# Refining an antibody against a DUF3906 protein

The target is a DUF3906 domain-containing protein, or possibly one domain of it. The site in question spans several strands, their neighbouring loops and part of a helix.

Target sequence: MYLYRMEVTIEGDRIPVIVAAENDQAAFSLVDVELEKYFLKPPEVDDATLYEKKRIHRGGGFVLPPKETG

The binder is an antibody Fv, with heavy and light variable domains.

Starting design: VH: EVQLVQSGAEVKKPGASVKVSCKASGYTFSYADIHWVRQAPGQGLEWIGGINPYTGKAYYRRKFQGRVTMTADTSTSTVYMELSSLRSEDTAVYYCARAPVYDLKPIRGLGYWGQGTLVTVSS VL: DVQVTQSPSSLSASVGDRVTITCRSSQSLLSSDGYNQLSWYLHKPGKAPQLLIYDASNRLSGVPDRFSGSGSGTDFTLTISSLQPEDFATYYCLQTLTRPRTFGQGTKVEIK

Predicted complex (target, then binder):
Amino acid sequence: MYLYRMEVTIEGDRIPVIVAAENDQAAFSLVDVELEKYFLKPPEVDDATLYEKKRIHRGGGFVLPPKETG
Amino acid sequence: EVQLVQSGAEVKKPGASVKVSCKASGYTFSYADIHWVRQAPGQGLEWIGGINPYTGKAYYRRKFQGRVTMTADTSTSTVYMELSSLRSEDTAVYYCARAPVYDLKPIRGLGYWGQGTLVTVSS
Amino acid sequence: DVQVTQSPSSLSASVGDRVTITCRSSQSLLSSDGYNQLSWYLHKPGKAPQLLIYDASNRLSGVPDRFSGSGSGTDFTLTISSLQPEDFATYYCLQTLTRPRTFGQGTKVEIK
């Protein structure tokens, strides 16, 4: 089991997504599932990126950096 | 370091199909979508579409809808773009490209590019 | 579709000159999370395009600091503060706010 830090682009907005999955393919499929739960309509994802993953045994997490101004 | 290596130049007749490959090497193929861009002689750059190589979800510019198919083979870290019903105006250099992933920073630009594949369509 | 128009279409300059290229979008490229969805590329014949600037103003690591990007909304500028021999190329802006992704028509920078 891995914790995944991912990001999708929807109409130029960069939306971080965190999923727990057994492998990379399952993680990308879960991103779609979680986006459907969050949005009223299924969004058009313009790009999906995997930034990092870590194996979880006793716990784990990611620090999400704040938005850059610019 | 990610490198994108494309298949060699192709010469085709009108009405035929062409399939261009884009093989990723280096860190991983799976971190970002692969986009395809072309340049016809004397013209600018034109975005064709993109694909998520893990899910196989592809999306195409409307003018190519029905003639273009993008696929991925994760076992070989390779993405393919097939363009059918070729016309002389499809003569172009075709590039695959993707966003870089550096130090957990989001970069929203096409920083990694293949070397280009010349497709010539002549009667 | 979002249209992006570059100006000028071409220019002639000497080594050491300051060069300014503009990109104008038919609609704002500022996404709701506060980033301008515009990038700048350099393209030489026989070579792949090269990313210079993303999010309108962020220079990609390894790109010389003579390249800078500015602007917001609909009007964007690429500036080369002191043109070098390797900078003679065609430059493109790309909008990524909406599908389809659209390039400007290009600006050819030629040696005088």

All structures and binding effects here come from computation, not measurement. Numbering runs sequentially along each chain, without a standard antibody scheme. Binder residues are labelled heavy or light, and unlabelled residues belong to the target. Each round modifies the running best, initially the starting design, which the modelling cannot place reliably on the target.

## Round 1: heavy Y59F and light D55R

These changes remove a hydroxyl in CDR-H2 and reverse a charge in CDR-L2, at positions with no known contacts. Following them, the modelled complex shows impaired binding. No dependable pose emerges to explain why, and both are dropped.

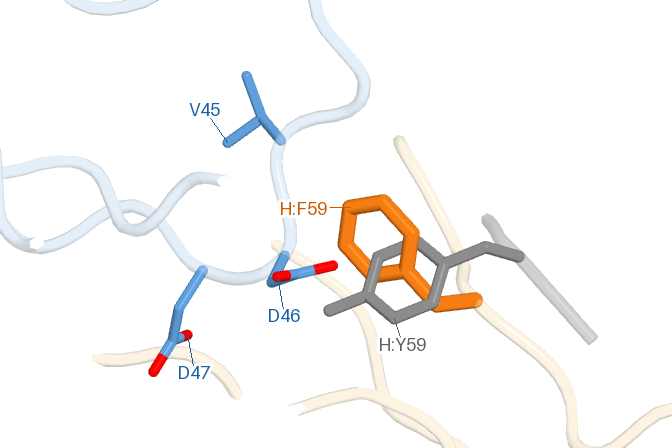
Heavy Y59F is shown with the old side chain gray, the new one orange, and target V45, D46 and D47 blue. Only one of the repeated predictions is pictured each time, with dashes for its possible hydrogen bonds; the text counts only contacts that most of the models share.

## Round 2: light D55Y and light R99K

The same CDR-L2 aspartate becomes aromatic, while a CDR-L3 arginine becomes lysine, keeping its charge. The pair weakens predicted affinity and is discarded. Placement remains uncertain, and neither change can be singled out.

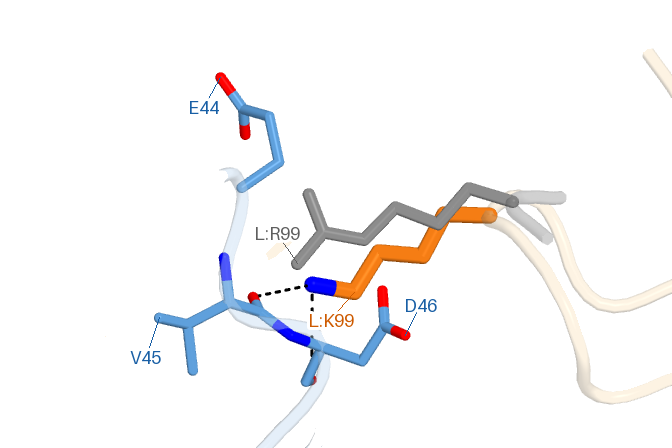
Light R99K appears with target E44, V45 and D46.

## Round 3: heavy D33S and light S32F

CDR-H1 loses an acid and CDR-L1 gains a bulky ring. Compared with the running best, this is predicted to reduce affinity. There are no trustworthy contacts to interpret, and neither change stays.

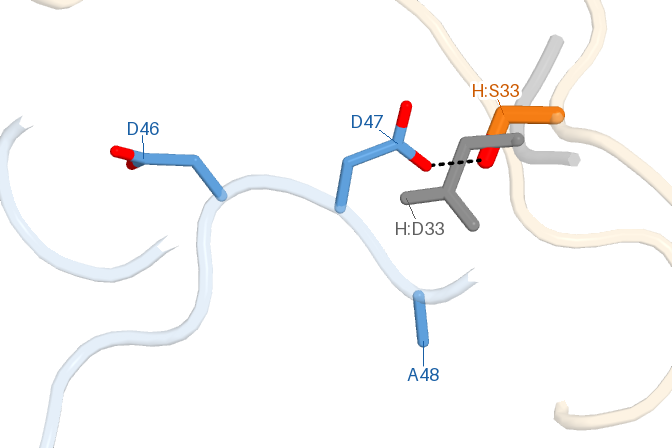
Heavy D33S appears with target D46, D47 and A48.

## Round 4: heavy N52Y

A small amide in CDR-H2 gives way to tyrosine. Computed binding is weaker than for the running best, with the pose still unresolved, so asparagine stays.

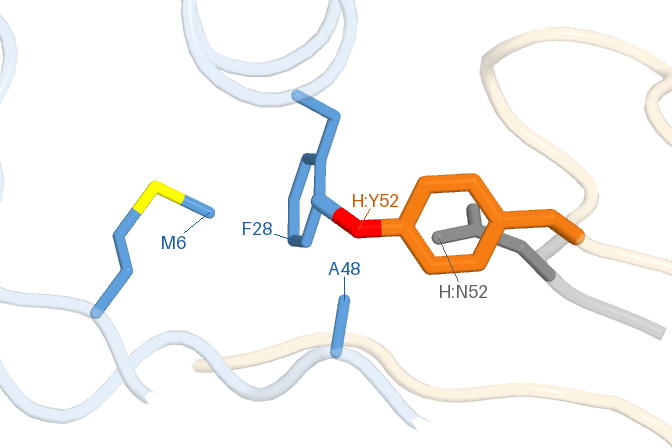
Heavy N52Y appears with target M6, F28 and A48.

## Round 5: heavy V101Q

A hydrophobic CDR-H3 valine becomes a longer, polar glutamine. In the model this seems to hurt binding, for no identifiable structural reason. The starting design remains the running best.

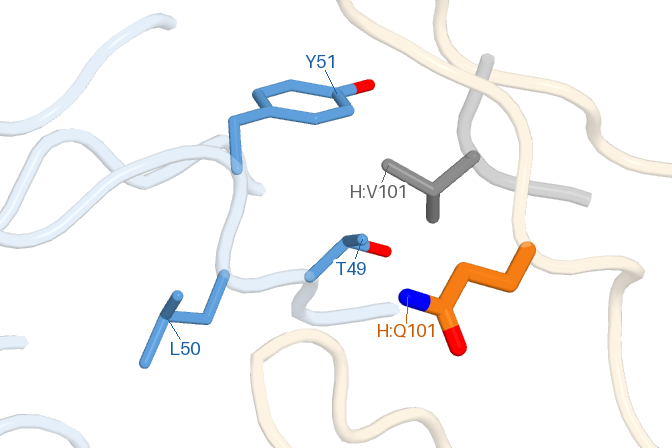
Heavy V101Q appears with target T49, L50 and Y51.

## Round 6: light D33N

This CDR-L1 change removes a negative charge while preserving size. Following it, the complex shows improved predicted binding, and the design becomes the running best.

There is now a credible pose, in which light N33 rests against D13 and hydrogen-bonds to it through its own backbone. Aspartate has the same backbone, so the likely benefit is relief of repulsion between two acids.

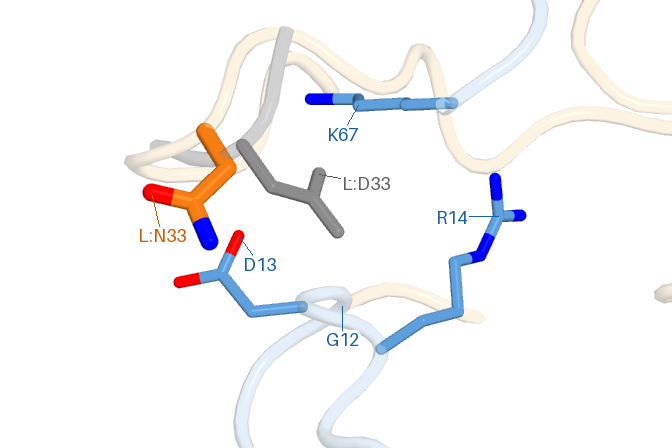
Light D33N appears with target G12, D13, R14 and K67.

## Round 7: heavy Y54L

Heavy Y54 in CDR-H2 lies against helix residues D24, Q25 and F28, its backbone hydrogen-bonded to Q25. Substituting leucine weakens predicted affinity and is rejected. The pose becomes uncertain, suggesting that this design relies on the ring to settle against the helix.

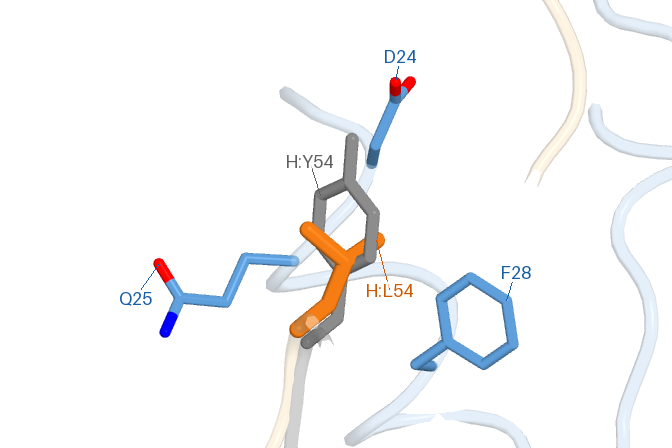
Heavy Y54L appears with target D24, Q25 and F28.

## Round 8: heavy R108Y

Heavy R108 in CDR-H3 forms a salt bridge with E7 but also presses against positively charged R14. Tyrosine is predicted to roughly preserve affinity, and the running best stands.

The tyrosine hydrogen-bonds to E7 and still touches R14, so lost attraction may balance lost repulsion. Elsewhere, light R99 gains contact with D46, while heavy D33 and heavy H35 lose hydrogen bonds around D47 and A48.

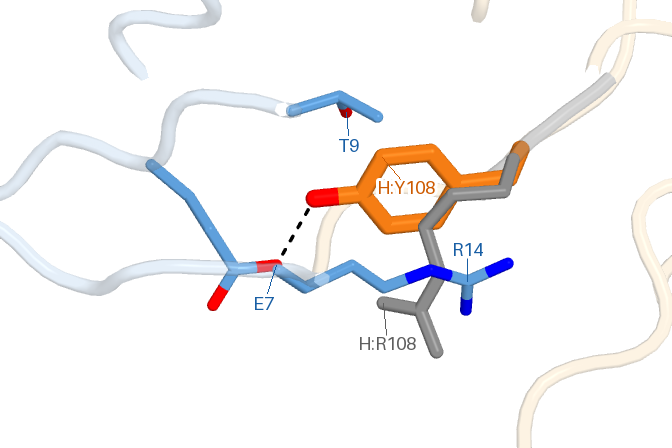
Heavy R108Y appears with target E7, T9 and R14.

## Round 9: heavy N52Y

This change returns with light N33 in place, where heavy N52 only grazes F28 and A48. Computed binding is much weaker than for the running best, and the change is dropped. The pose is lost, perhaps because this arrangement cannot accommodate the ring.

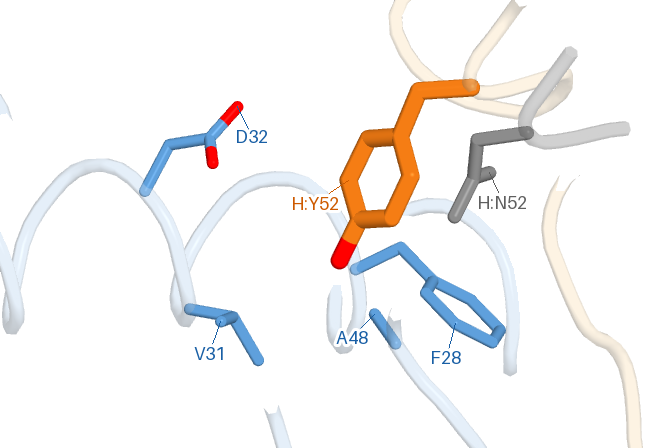
Heavy N52Y appears with target F28, V31, D32 and A48.

## Round 10: heavy N52Y, heavy R108Y and light Q37L

The two tyrosines just tried join a leucine in CDR-L1, where light Q37 touches G12 and hydrogen-bonds to its backbone. The trio seems to hurt modelled binding and is set aside. With no reliable pose, the cause stays open, although heavy N52Y has already fared poorly alone.

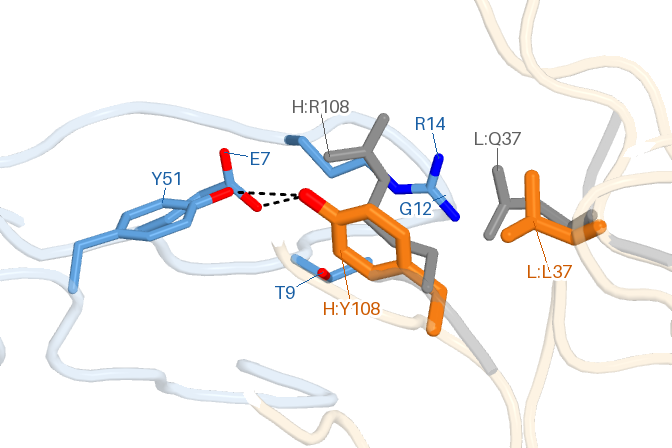
Heavy R108Y and light Q37L appear with target E7, T9, G12, R14 and Y51.

## Round 11: heavy Y31F, light N33L and light R101K

Heavy Y31 in CDR-H1 contacts F28 and pairs backbones with L50. Light N33 holds D13, and light R101 in CDR-L3 forms a salt bridge with D47. Following the three changes, predicted binding is severely impaired, and none is kept.

The antibody no longer has a clear placement. Each change removes or reshapes a polar group, but their effects cannot be separated.

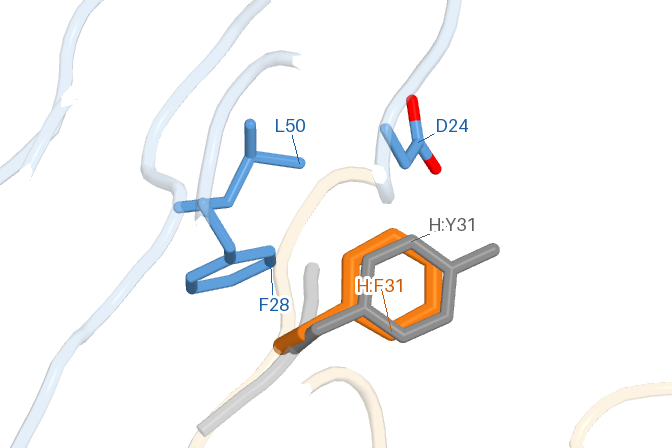
Heavy Y31F appears with target D24, F28 and L50.

## Round 12: heavy N52Y and heavy Y54L

This pair effectively moves the CDR-H2 tyrosine from its seat on the helix to the position skimming F28 and A48. It greatly weakens expected affinity and is discarded. No convincing pose remains, so here neither change appears to compensate for the other.

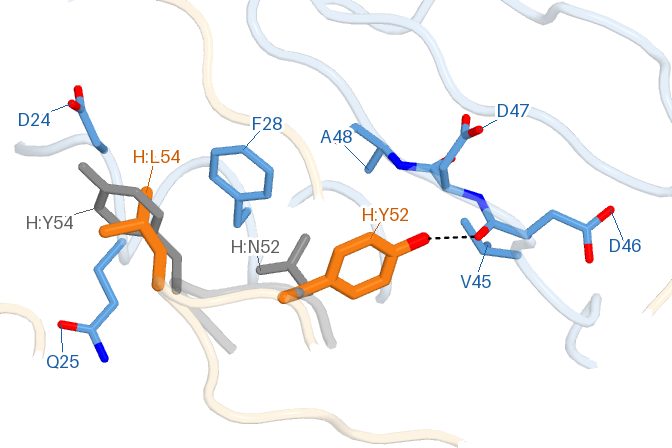
Heavy N52Y and heavy Y54L appear with target D24, Q25, F28 and V45 through A48.

## Round 13: heavy S30P

Heavy S30 in CDR-H1 just brushes L50 and Y51. Compared with the running best, proline is predicted to leave affinity about the same, so serine stays.

Proline leans on Y51. Light N33 gains a hydrogen bond to the R14 backbone while heavy D33 loses one to D47, plausibly an even trade.

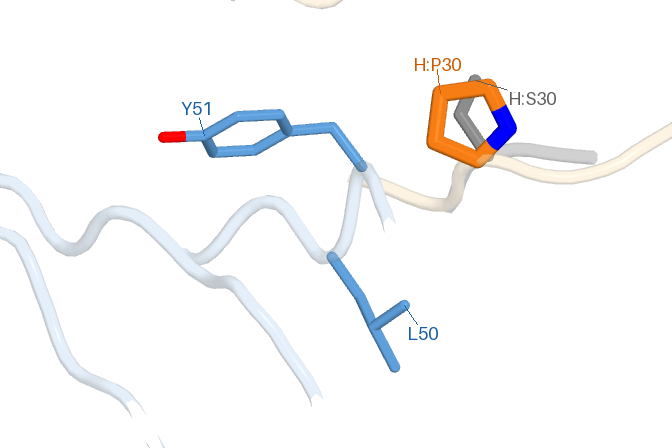
Heavy S30P appears with target L50 and Y51.

## Round 14: heavy D33N, heavy R108Y and light Q37L

Heavy D33 hydrogen-bonds with D47 and A48, but puts its negative charge beside that of D47. Heavy R108 meets E7 and R14, and light Q37 meets G12. With all three replaced, computed binding improves, giving a new running best.

Heavy N33 keeps the backbone bond to D47 and adds hydrogen bonds to the D47 side chain and D46 backbone. Heavy Y108 bonds to E7 and lies against R14, while light L37 touches G12 without a hydrogen bond. Some packing against T49 and K67 disappears. Removing like-charge pairings is a plausible explanation, but the credit belongs to the set.

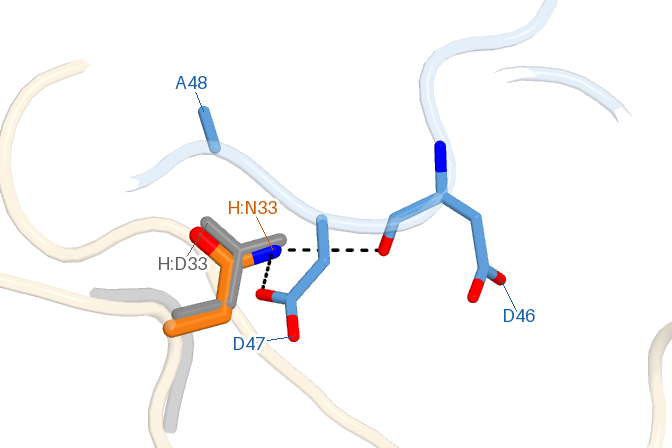
Heavy D33N appears with target D46, D47 and A48.

## Round 15: heavy A99I

Heavy A99 in CDR-H3 makes no consistent contact with the target. The larger isoleucine seems to help predicted binding and is carried forward.

It reaches T49, while heavy P106 regains T49 and heavy Y108 picks up T9. The added bulk probably fills space and helps seat the loop.

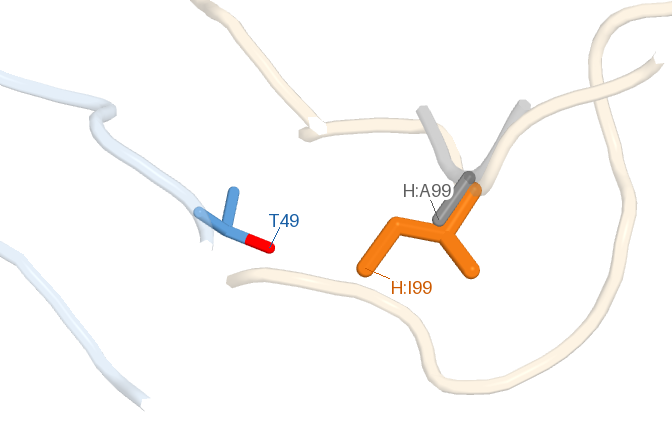
Heavy A99I appears with target T49.

## Round 16: heavy I99L

The isoleucine touching T49 becomes leucine, equal in size but differently branched. Following this change, the modelled complex shows impaired binding, so isoleucine stays.

Leucine scarcely reaches D47 and T49. The neighbouring contacts gained in round 15 vanish, as does a hydrogen bond from heavy N33 to D47, although heavy T55 now meets F28. Shape appears to matter beyond hydrophobic bulk.

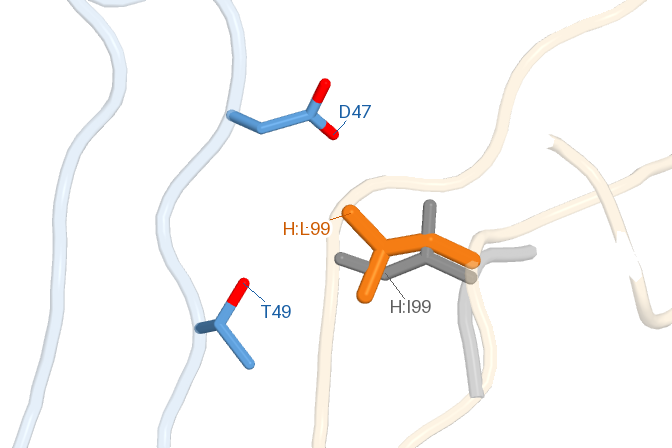
Heavy I99L appears with target D47 and T49.

## Round 17: heavy N52Y and heavy Y54L

Heavy N52 still skims F28 and A48, and heavy Y54 still covers the helix. This time the pair improves predicted affinity and joins the running best.

Heavy Y52 hydrogen-bonds to the V45 and D46 backbones and nestles against D46 and A48. Heavy L54 keeps the helix packing without the bond to Q25. Heavy F29 gains D24 and heavy T55 gains F28. Heavy N33 bonds to the A48 backbone, though it and heavy H35 lose hydrogen bonds to D47.

Only the changes kept in rounds 14 and 15 distinguish this design from round 12. Presumably they position the antibody so that the new tyrosine fits, a reminder that a change's value depends on its surroundings.

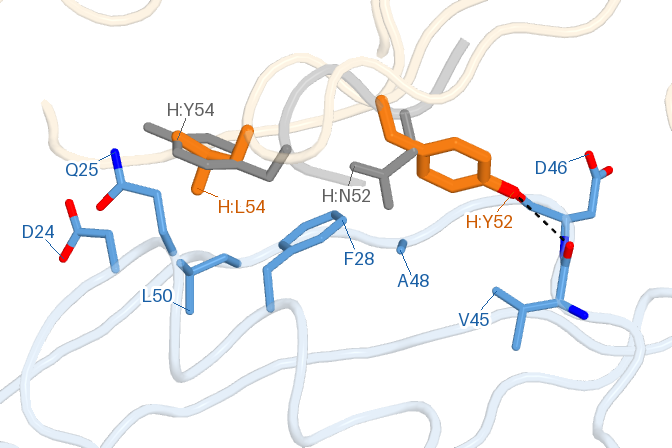
Heavy N52Y and heavy Y54L appear with target D24, Q25, F28, V45, D46, A48 and L50.

## Round 18: heavy L104I and light L37E

Heavy L104 in CDR-H3 rests on Y51 and E52, and light L37 on G12. With both changed, computed binding is much weaker than for the running best, and neither change is kept.

Isoleucine loses Y51, while glutamate retains G12 and forms a salt bridge with R14. Heavy Y108 loses D47, though other contacts appear. Lost packing or the cost of burying a charge could be responsible; either way, a new salt bridge does not guarantee a gain.

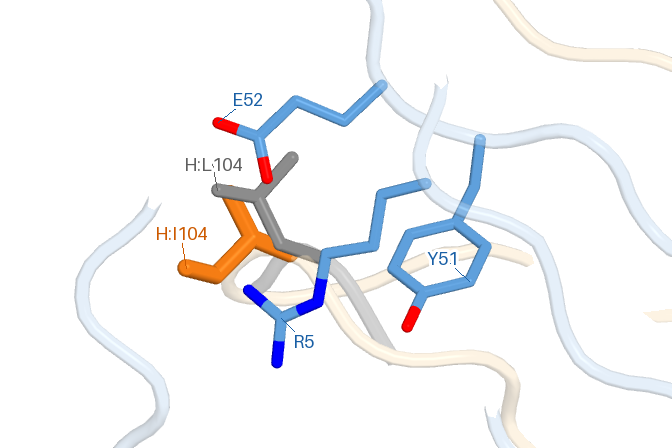
Heavy L104I appears with target R5, Y51 and E52.

## The final design

The overall best comes from round 17 and is predicted to bind far better than the start, with a confidently modelled interface. It carries D33N, N52Y, Y54L, A99I and R108Y on the heavy chain, and D33N and Q37L on the light chain.

Final design: VH: EVQLVQSGAEVKKPGASVKVSCKASGYTFSYANIHWVRQAPGQGLEWIGGIYPLTGKAYYRRKFQGRVTMTADTSTSTVYMELSSLRSEDTAVYYCARIPVYDLKPIYGLGYWGQGTLVTVSS VL: DVQVTQSPSSLSASVGDRVTITCRSSQSLLSSNGYNLLSWYLHKPGKAPQLLIYDASNRLSGVPDRFSGSGSGTDFTLTISSLQPEDFATYYCLQTLTRPRTFGQGTKVEIK

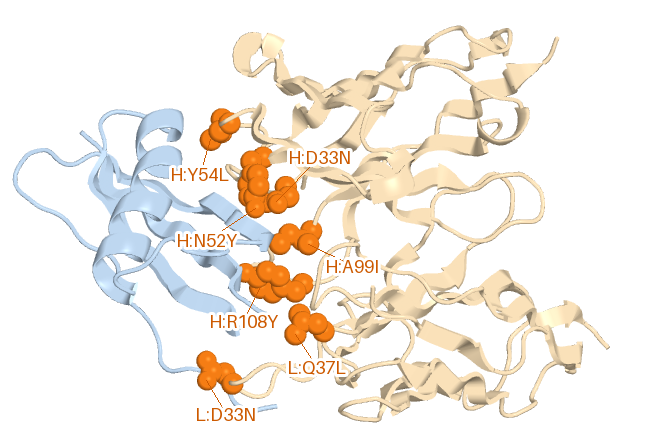
The final complex has the target pale blue and the binder pale orange, with side chains that differ from the start as orange spheres.

## What this target wants

The predictions favor neutral amides at light 33 and heavy 33, beside the acids D13 and D46/D47. Complementary charges remain: light R99 and light R101 meet the D46/D47 patch, and light D55 meets R14. Tyrosine at heavy 108 can engage both E7 and R14 without repelling either.

For packing, the models favor aromatic heavy F29 and heavy Y31 around D24 and L50, and nonpolar heavy V101, L104 and P106 against target Y51. Heavy 99 prefers isoleucine to alanine or leucine, perhaps for loop support, since its T49 contact is not evident in the final model. Heavy Y52 on the strand and heavy L54 on the helix are favored as a pair, but only with the other retained changes present.

The predictions argue against like charges facing each other, against assuming that leucine and isoleucine are interchangeable, and against giving up packing for a salt bridge.